Side-chain substitutions in a minibinder for a PAS domain

The target was a PAS domain-containing protein from Phyllobacteriaceae.

Target sequence: MRHKHSLELYQYWTSKCAGRPAPSRSDIEPGDIRTLLPSVFICELSDTNQLSFRLAGTGLCNLYGRELKGCQFGELWLDSGIRNANRTGTAVASGATPAVLSLDALSQSGRVLHAEMLMLPVFGPTGEHDRLIGLISVFDPPYWIGHDPIAGLSTTGIRFLDQSREPVFLGNRPEIDLSRKSRDFPHTPVTGTTRKIGHLTVLDGGRLD

Starting binder sequence: MTERELERLRVGIDLGSLYAAYPGKISEEKLNKLLDEIIAKYFEKIKNFNAKELEDFVEKIFLKYIQ

Predicted structure:
């Protein structure tokens, strides 16, 4: 976990656990995390185990250029990332295991930003294992945020914060050379070999070098 | 990053999400061995998979492995 806002939310959440695997939602006071709220979200599992946004901060909605309340969690991802995202989010909400995702976010015009997502379990009013509080933290936020909506996320790493579970080795993403004016980077696959790295368009030895 | 390293990352993301979904069913050591086995045995096959094909393939192997 590399972003100071992610660490701040994790430390706050930990302080509310009080020896339990997770706090209840009522233990979370929005006033205590006021500076984080624009990037905070809450998701809940339905009776059919569909994870959806109960609340999404204005900063997160601004990334996508739309309101996210009521949307399914996996809708934040590019199509082929949806299943893995929903599976991981469901495991956090139902399994009381914190997770951190490393992310690339692709804009509608094909620009890339780098982010991390913290996901923390939170119990429902009667102890249900059915929700999470999360935070998206953007690294080196580019000028175009709010002007070029995010088309979807691509997960580039998964880490669990539970000390009783071994960290998954998947924390490193492919090198993406952004020194070549990353805003020219298309979000759709370029003809050739680029589709093999999921949904992120990366040219072998080309535009990203 | 080589093609093999890229495929290892792709399979690793799918295995990571499955590891989260089946807590206590497999150790990290065995998960890493499974990742290495998938790459060693199936690299030429899976490098041509789209993300959905890979997800289905990795899940099938994982579920069989943790039986």
């Amino acid at each position: 976990m590399r972003h100071k806002h992610s660490l701040e939310l994790y430390q706050y959440w930990t302080s509310k656990c009080a020896g339990r695997p997770a706090p209840s939602r009522s233990d979370i006071e929005p006033g205590d995390i006021r500076t984080l709220l624009p990037s905070v979200f809450i998701c809940e599992l339905s009776d059919t185990n569909q994870l959806s946004f109960r609340l999404a901060g204005t900063g997160l909605c601004n990334l996508y250029g739309r309101e996210l309340k009521g949307c399914q969690f996996g809708e934040l991802w590019l199509d082929s990332g949806i299943r893995n995202a929903n599976r991981t989010g469901t495991a956090v909400a139902s399994g009381a295991t914190p997770a951190v995702l490393s992310l690339d976010a692709l804009s509608q015009s094909g620009r890339v930003l780098h982010a991390e997502m913290l996901m923390l379990p939170v119990f429902g009013p009667t102890g249900e294992h059915d929700r999470l509080i999360g935070l998206i933290s953007v690294f080196d936020p580019p000028y175009w945020i709010g002007h070029d909506p995010i088309a979807g996320l691509s997960t580039t790493g998964i880490r669990f914060l539970d000390q009783s579970r071994e960290p998954v080795f998947l924390g490193n993403r492919p090198e993406i050379d952004l020194s070549r004016k990353s805003r020219d980077f298309p979000h759709t696959p370029v003809t050739g070999t680029t589709r093999k790295i999921g949904h992120l368009t990366v040219l072998d030895g080309g535009r990203l070098d | 990053m080589t093609e093999r390293e890229l495929e290892r990352l792709r399979v690793g993301i799918d295995l990571g999400s499955l590891y989260a979904a089946y807590p206590g069913k497999i150790s990290e050591e065995k998960l890493n061995k499974l990742l290495d086995e998938i790459i060693a045995k199936y690299f030429e096959k899976i490098k041509n998979f789209n993300a959905k094909e890979l997800e289905d393939f990795v899940e099938k192997i994982f579920l069989k492995y943790i039986q």

All structures here were predicted, and every statement about binding was computed from them rather than measured.

The first candidate combined L18M in helix 1 of the binder with A51L in helix 3. The starting design could not be placed reliably on the target, so neither old residue had assignable contacts. The pair ranked lower, and the starting design remained the reference for comparison. The variant's position was also uncertain, leaving the decline unexplained.

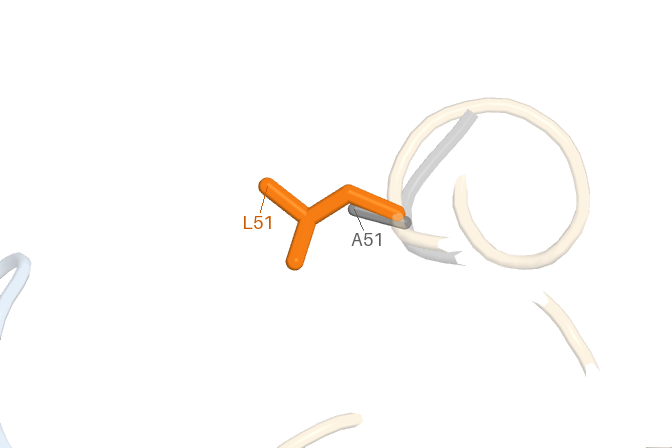
A51L, with the old binder laid onto the new pose, in close-up colours of gray for the old side chain, orange for the new and blue for target residues (none near enough here). Throughout, dashed lines are the polar contacts of just the one model drawn; the discussion ignores those that don't recur across predictions.

A20I enlarged a helix 1 alanine whose partners were likewise unknown. By the model, this candidate was less likely to bind, and it was set aside. Again there was no dependable pose to suggest why.

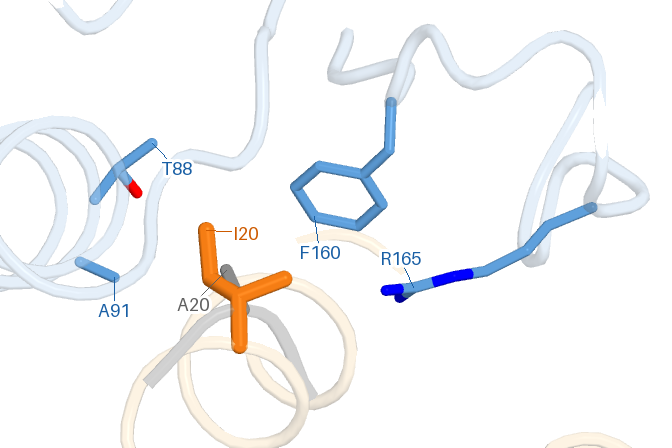
A20I with target residues T88, A91, F160 and R165.

L9R replaced a helix 1 leucine, also without defined contacts, with a long, positively charged side chain. Predicted affinity was far higher, and this became the reference. The binder now had a well-defined pose, with R9 against target T156. Arginine may suit this spot because its hydrocarbon stem can pack on a strand while its charged tip stays hydrated, although that contact hardly explains so large a gain.

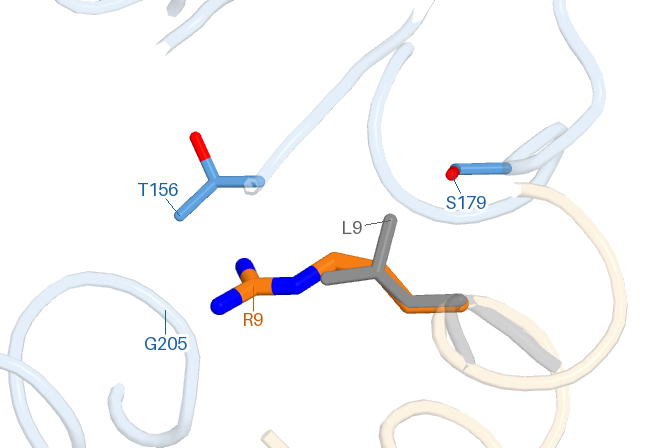
L9R with target T156, S179 and G205, the old binder overlaid on the new pose.

The next candidate paired R8Y with R9E. Binder R8 had no consistent partner, while R9 lay against target T156. The result was expected to be a much weaker binder and was dropped. Y8 found no partner either and E9 still met T156, but the pose shifted and binder M1 left target G205. Charge reversal at position 9 was a plausible cause, though inseparable from the effect of the tyrosine.

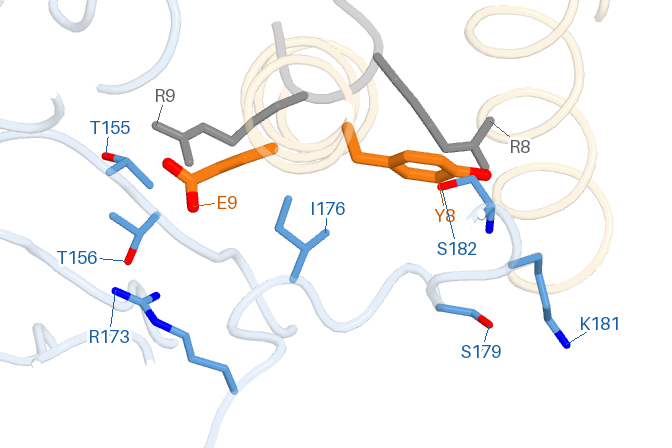
R8Y and R9E among target residues including T155, T156, I176 and S179.

D14I removed a helix 1 carboxylate that only grazed target N84 and R87. The substitution was computed to be favorable and joined the reference. I14 made the same marginal contacts, but the binder moved and its E55 gained a salt bridge to target R87. Binder K52 drew back from the like charge of target R83, while binder M1 and S17 lost their packing on target G205 and N84, respectively. The benefit therefore seemed indirect, arising from better charge pairing along helix 3.

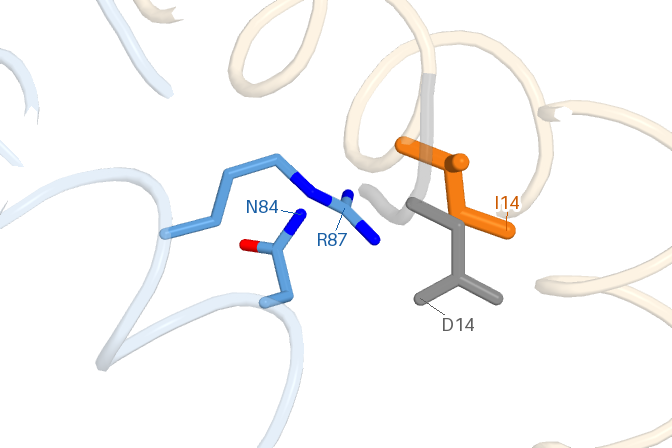
D14I beside target N84 and R87.

R10K exchanged one positive side chain for another at a helix 1 position with no lasting target contact. The ranking was essentially unchanged, and the reference kept R10. Although the modelled pose was different, K10 also stayed free of the target, consistent with a minor role in recognition.

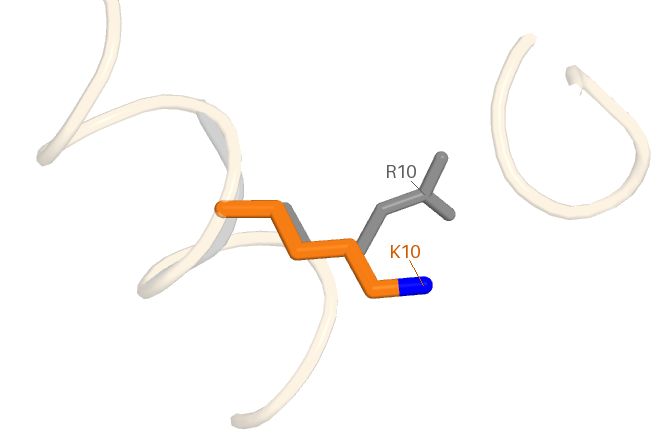
R10K, with the old binder laid onto the new pose and no target residue close enough to draw.

L6Q put a polar amide in place of a helix 1 leucine that rested on target L208. Predicted affinity stayed about level, and the substitution was not retained. In the shifted pose Q6 had no regular partner, suggesting that the leucine's hydrophobic contact contributed little.

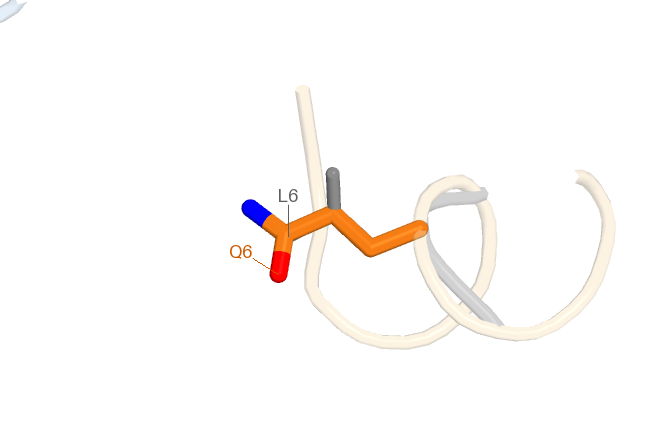
L6Q, with the old binder overlaid on the new pose and no target residue within drawing range.

L6V and R9E together altered the binder residues that met target L208 and T156. This candidate ranked lower, so the reference stood. V6 only brushed target G206 and E9 scarcely reached T156, although the shift brought binder R10 against target G205. Since position 6 had tolerated glutamine and R9E had now appeared in two unfavorable pairs, the glutamate was the likelier cause.

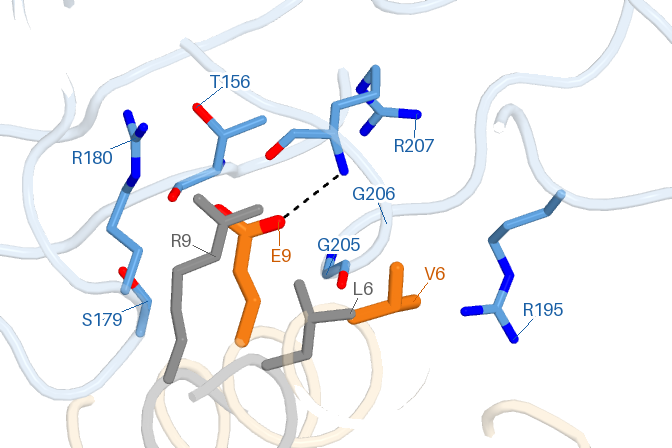
L6V and R9E with target residues including T156, G205 and G206.

L18G removed a helix 1 side chain that lay against target R87. The model judged binding far less likely, and the leucine was kept. The binder adopted another pose, in which G18 made only glancing contact with target S80. Glycine probably cost both packing against the arginine's stem and stability of the helix.

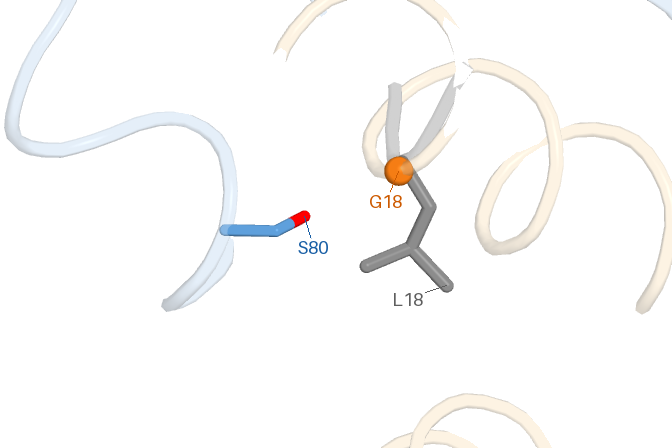
L18G near target S80, with the old binder laid onto the new pose.

R9Q and I13N changed neighboring turns of helix 1. Both old residues packed against target T156, and I13 also met target T155 and made a backbone hydrogen bond to target N84. The pair was computed to be strongly unfavorable and was discarded. In a different pose, Q9 still contacted T156, while N13 lay against T155 and hydrogen-bonded to its backbone. That bond may have been poor compensation for isoleucine's nonpolar surface, but losing the arginine could also have mattered.

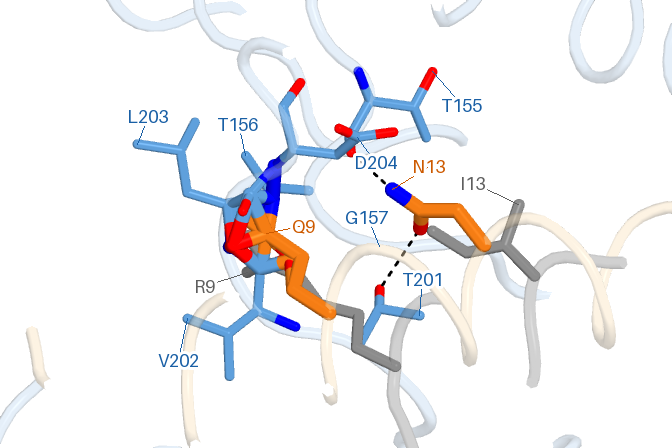
R9Q and I13N with target residues including T155, T156 and G157.

A20Y introduced a large aromatic ring where the binder's alanine touched target F160. Predicted affinity fell sharply, and the reference was unchanged. Yet Y20 packed against target T97, A99, I158 and F160 and hydrogen-bonded to the backbone of target P98 and R159. Accommodating the ring probably displaced the helix from a better fit, as the pose shifted. Together with A20I, this suggested that a small side chain mattered more here than added contacts.

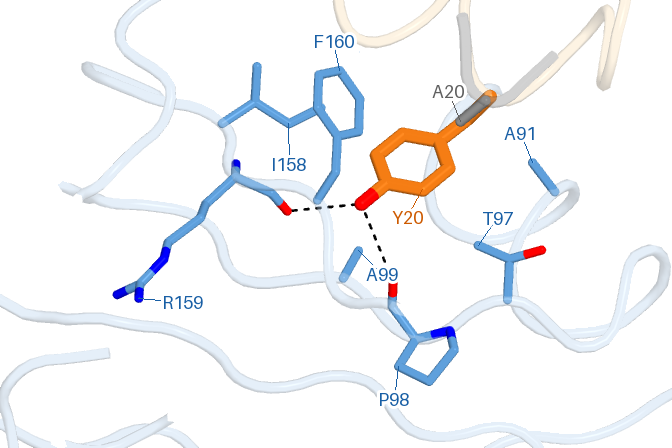
A20Y among target residues including T97, P98, A99, I158, R159 and F160.

Another candidate combined E7V in helix 1 with K52D in helix 3. Binder E7 had no stable contact, and K52 just reached target R83. This design was expected to be a stronger binder, and both substitutions entered the reference. D52 formed a salt bridge with R83, binder E55 gave up its own bridge to that arginine, and binder I13 gained packing on target G157 as the pose adjusted. V7 remained unengaged. Placing an acid opposite R83 was the more evident explanation, although neither substitution was tested alone.

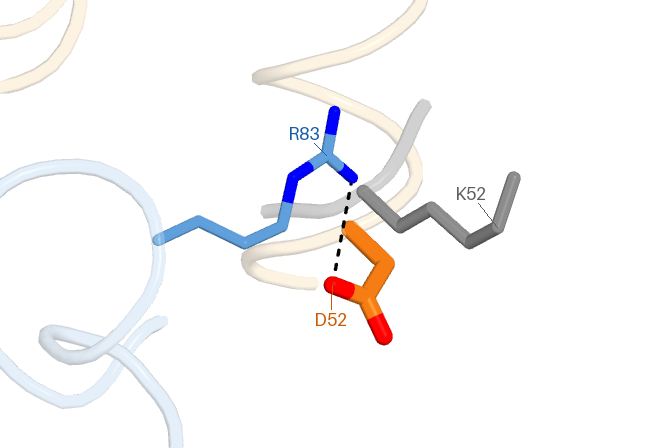
K52D beside target R83.

R8E reversed the charge of a helix 1 residue that had no persistent partner on the target. It was computed to be roughly neutral and was not carried forward. The pose shifted, but E8 also stayed out of steady contact, so charge at this position appeared unimportant.

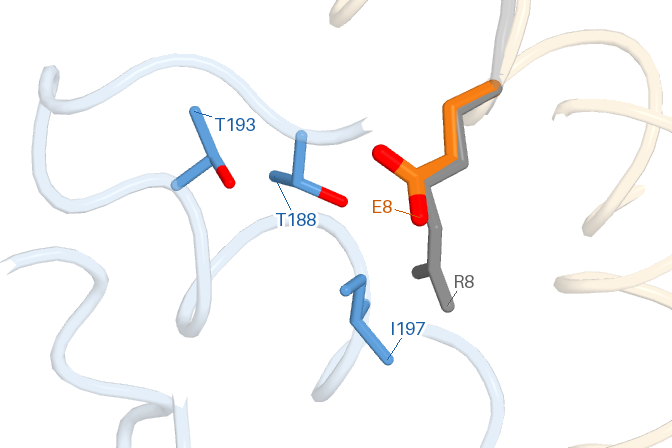
R8E with target T188, T193 and I197, the old binder overlaid on the new pose.

S17Q lengthened a helix 1 residue that hydrogen-bonded to target N84 and R87 and sat against the latter. The candidate ranked far lower, and serine stayed. Q17 packed against target R87 and T88 but made neither hydrogen bond. Binder L18 and A21 came away from R87, and binder E59 lost its salt bridge to target R83, although binder E55 gained contacts with R83 and N84. The longer side chain apparently disturbed a close fit on which several neighbors depended.

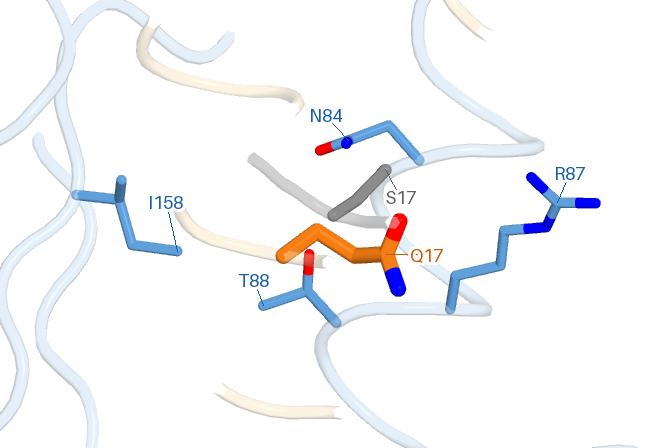
S17Q with target N84, R87, T88 and I158.

E55K reversed the charge of a helix 3 glutamate that packed against target R83 and formed a salt bridge with target R87. By the model, the variant was much less likely to bind, and it was rejected. It could no longer be positioned with confidence. A lysine facing two arginines would presumably turn attraction into repulsion.

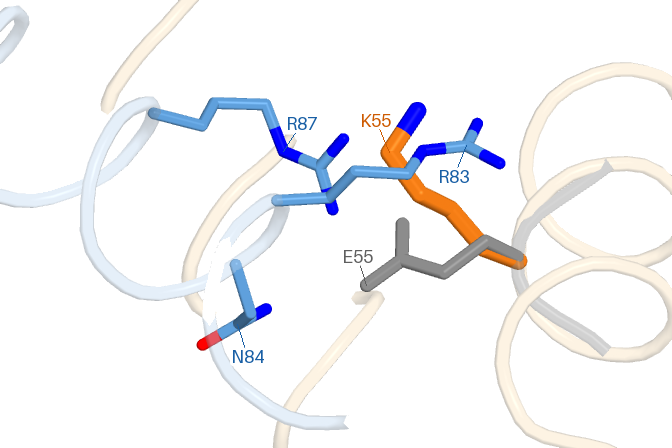
E55K with target R83, N84 and R87, the variant laid onto the earlier design's pose.

R9N and S17E replaced the binder arginine lying on target T156 and the serine bonded to target N84 and R87. Predicted affinity was far lower, leaving the reference in place. The binder settled elsewhere, with N9 against target S109 and hydrogen-bonded to the backbone of target Q108, and E17 against target F185. Either substitution could have undermined the earlier arrangement.

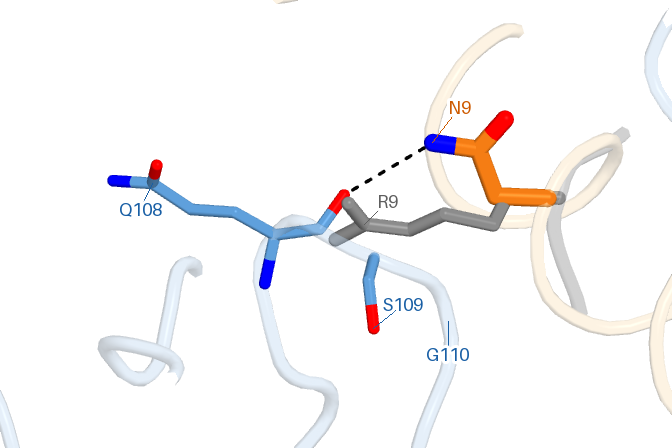
R9N with target Q108, S109 and G110, the old binder overlaid on the new pose.

N32Y placed an aromatic ring in helix 2, where the asparagine had rested against target L178. The expected strength of binding hardly changed, and N32 was retained. With the pose shifted, Y32 had no consistent partner, which suggested that this contact was dispensable.

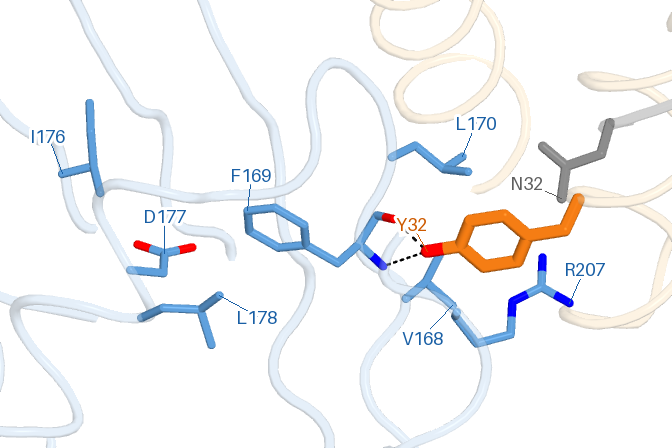
N32Y with target residues including F169, I176 and L178.

The best design of the series was thus the reference carrying E7V, L9R, D14I and K52D. It ranked far higher than the starting design, and its interface was predicted with confidence.

Final binder sequence: MTERELVRRRVGIILGSLYAAYPGKISEEKLNKLLDEIIAKYFEKIKNFNADELEDFVEKIFLKYIQ

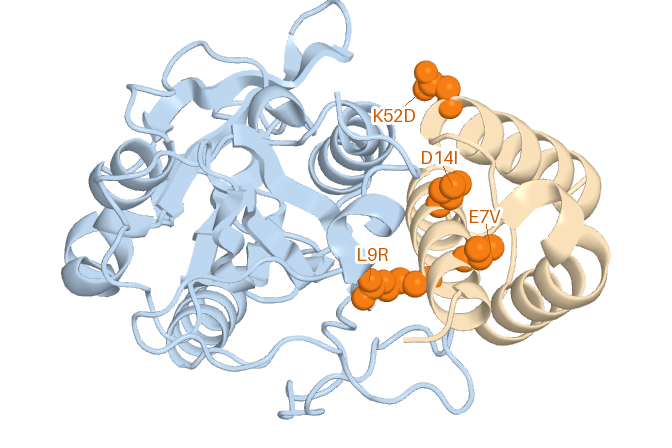
The final complex, with the target pale blue, the binder pale orange and the side chains that differ from the start as orange spheres.

The predictions favored a binder that met target R83 and R87 with an acidic face on helix 3. Binder D52, D56 and E59 formed salt bridges with R83, and E55 paired with R87. Positive charge was best avoided on this face, most clearly at position 55, while the roles of D56 and E59 rested on modelled contacts alone.

On helix 1, the predictions favored a close fit. Arginine at position 9 and isoleucine at 13 lay on the target strand around T156, and candidates with acids or amides at these positions ranked lower, though always as paired substitutions. The preferred residues near target N84 and R87 were a small hydrogen-bonding serine at 17, a hydrophobic leucine at 18, and isoleucine rather than aspartate at 14. Target F160 was met by binder Y19, which was never varied, and a small alanine at 20. Larger side chains at 17 or 20 and glycine at 18 were computed to be unfavorable, whereas binder positions 6, 8, 10 and 32 tolerated the single substitutions tried.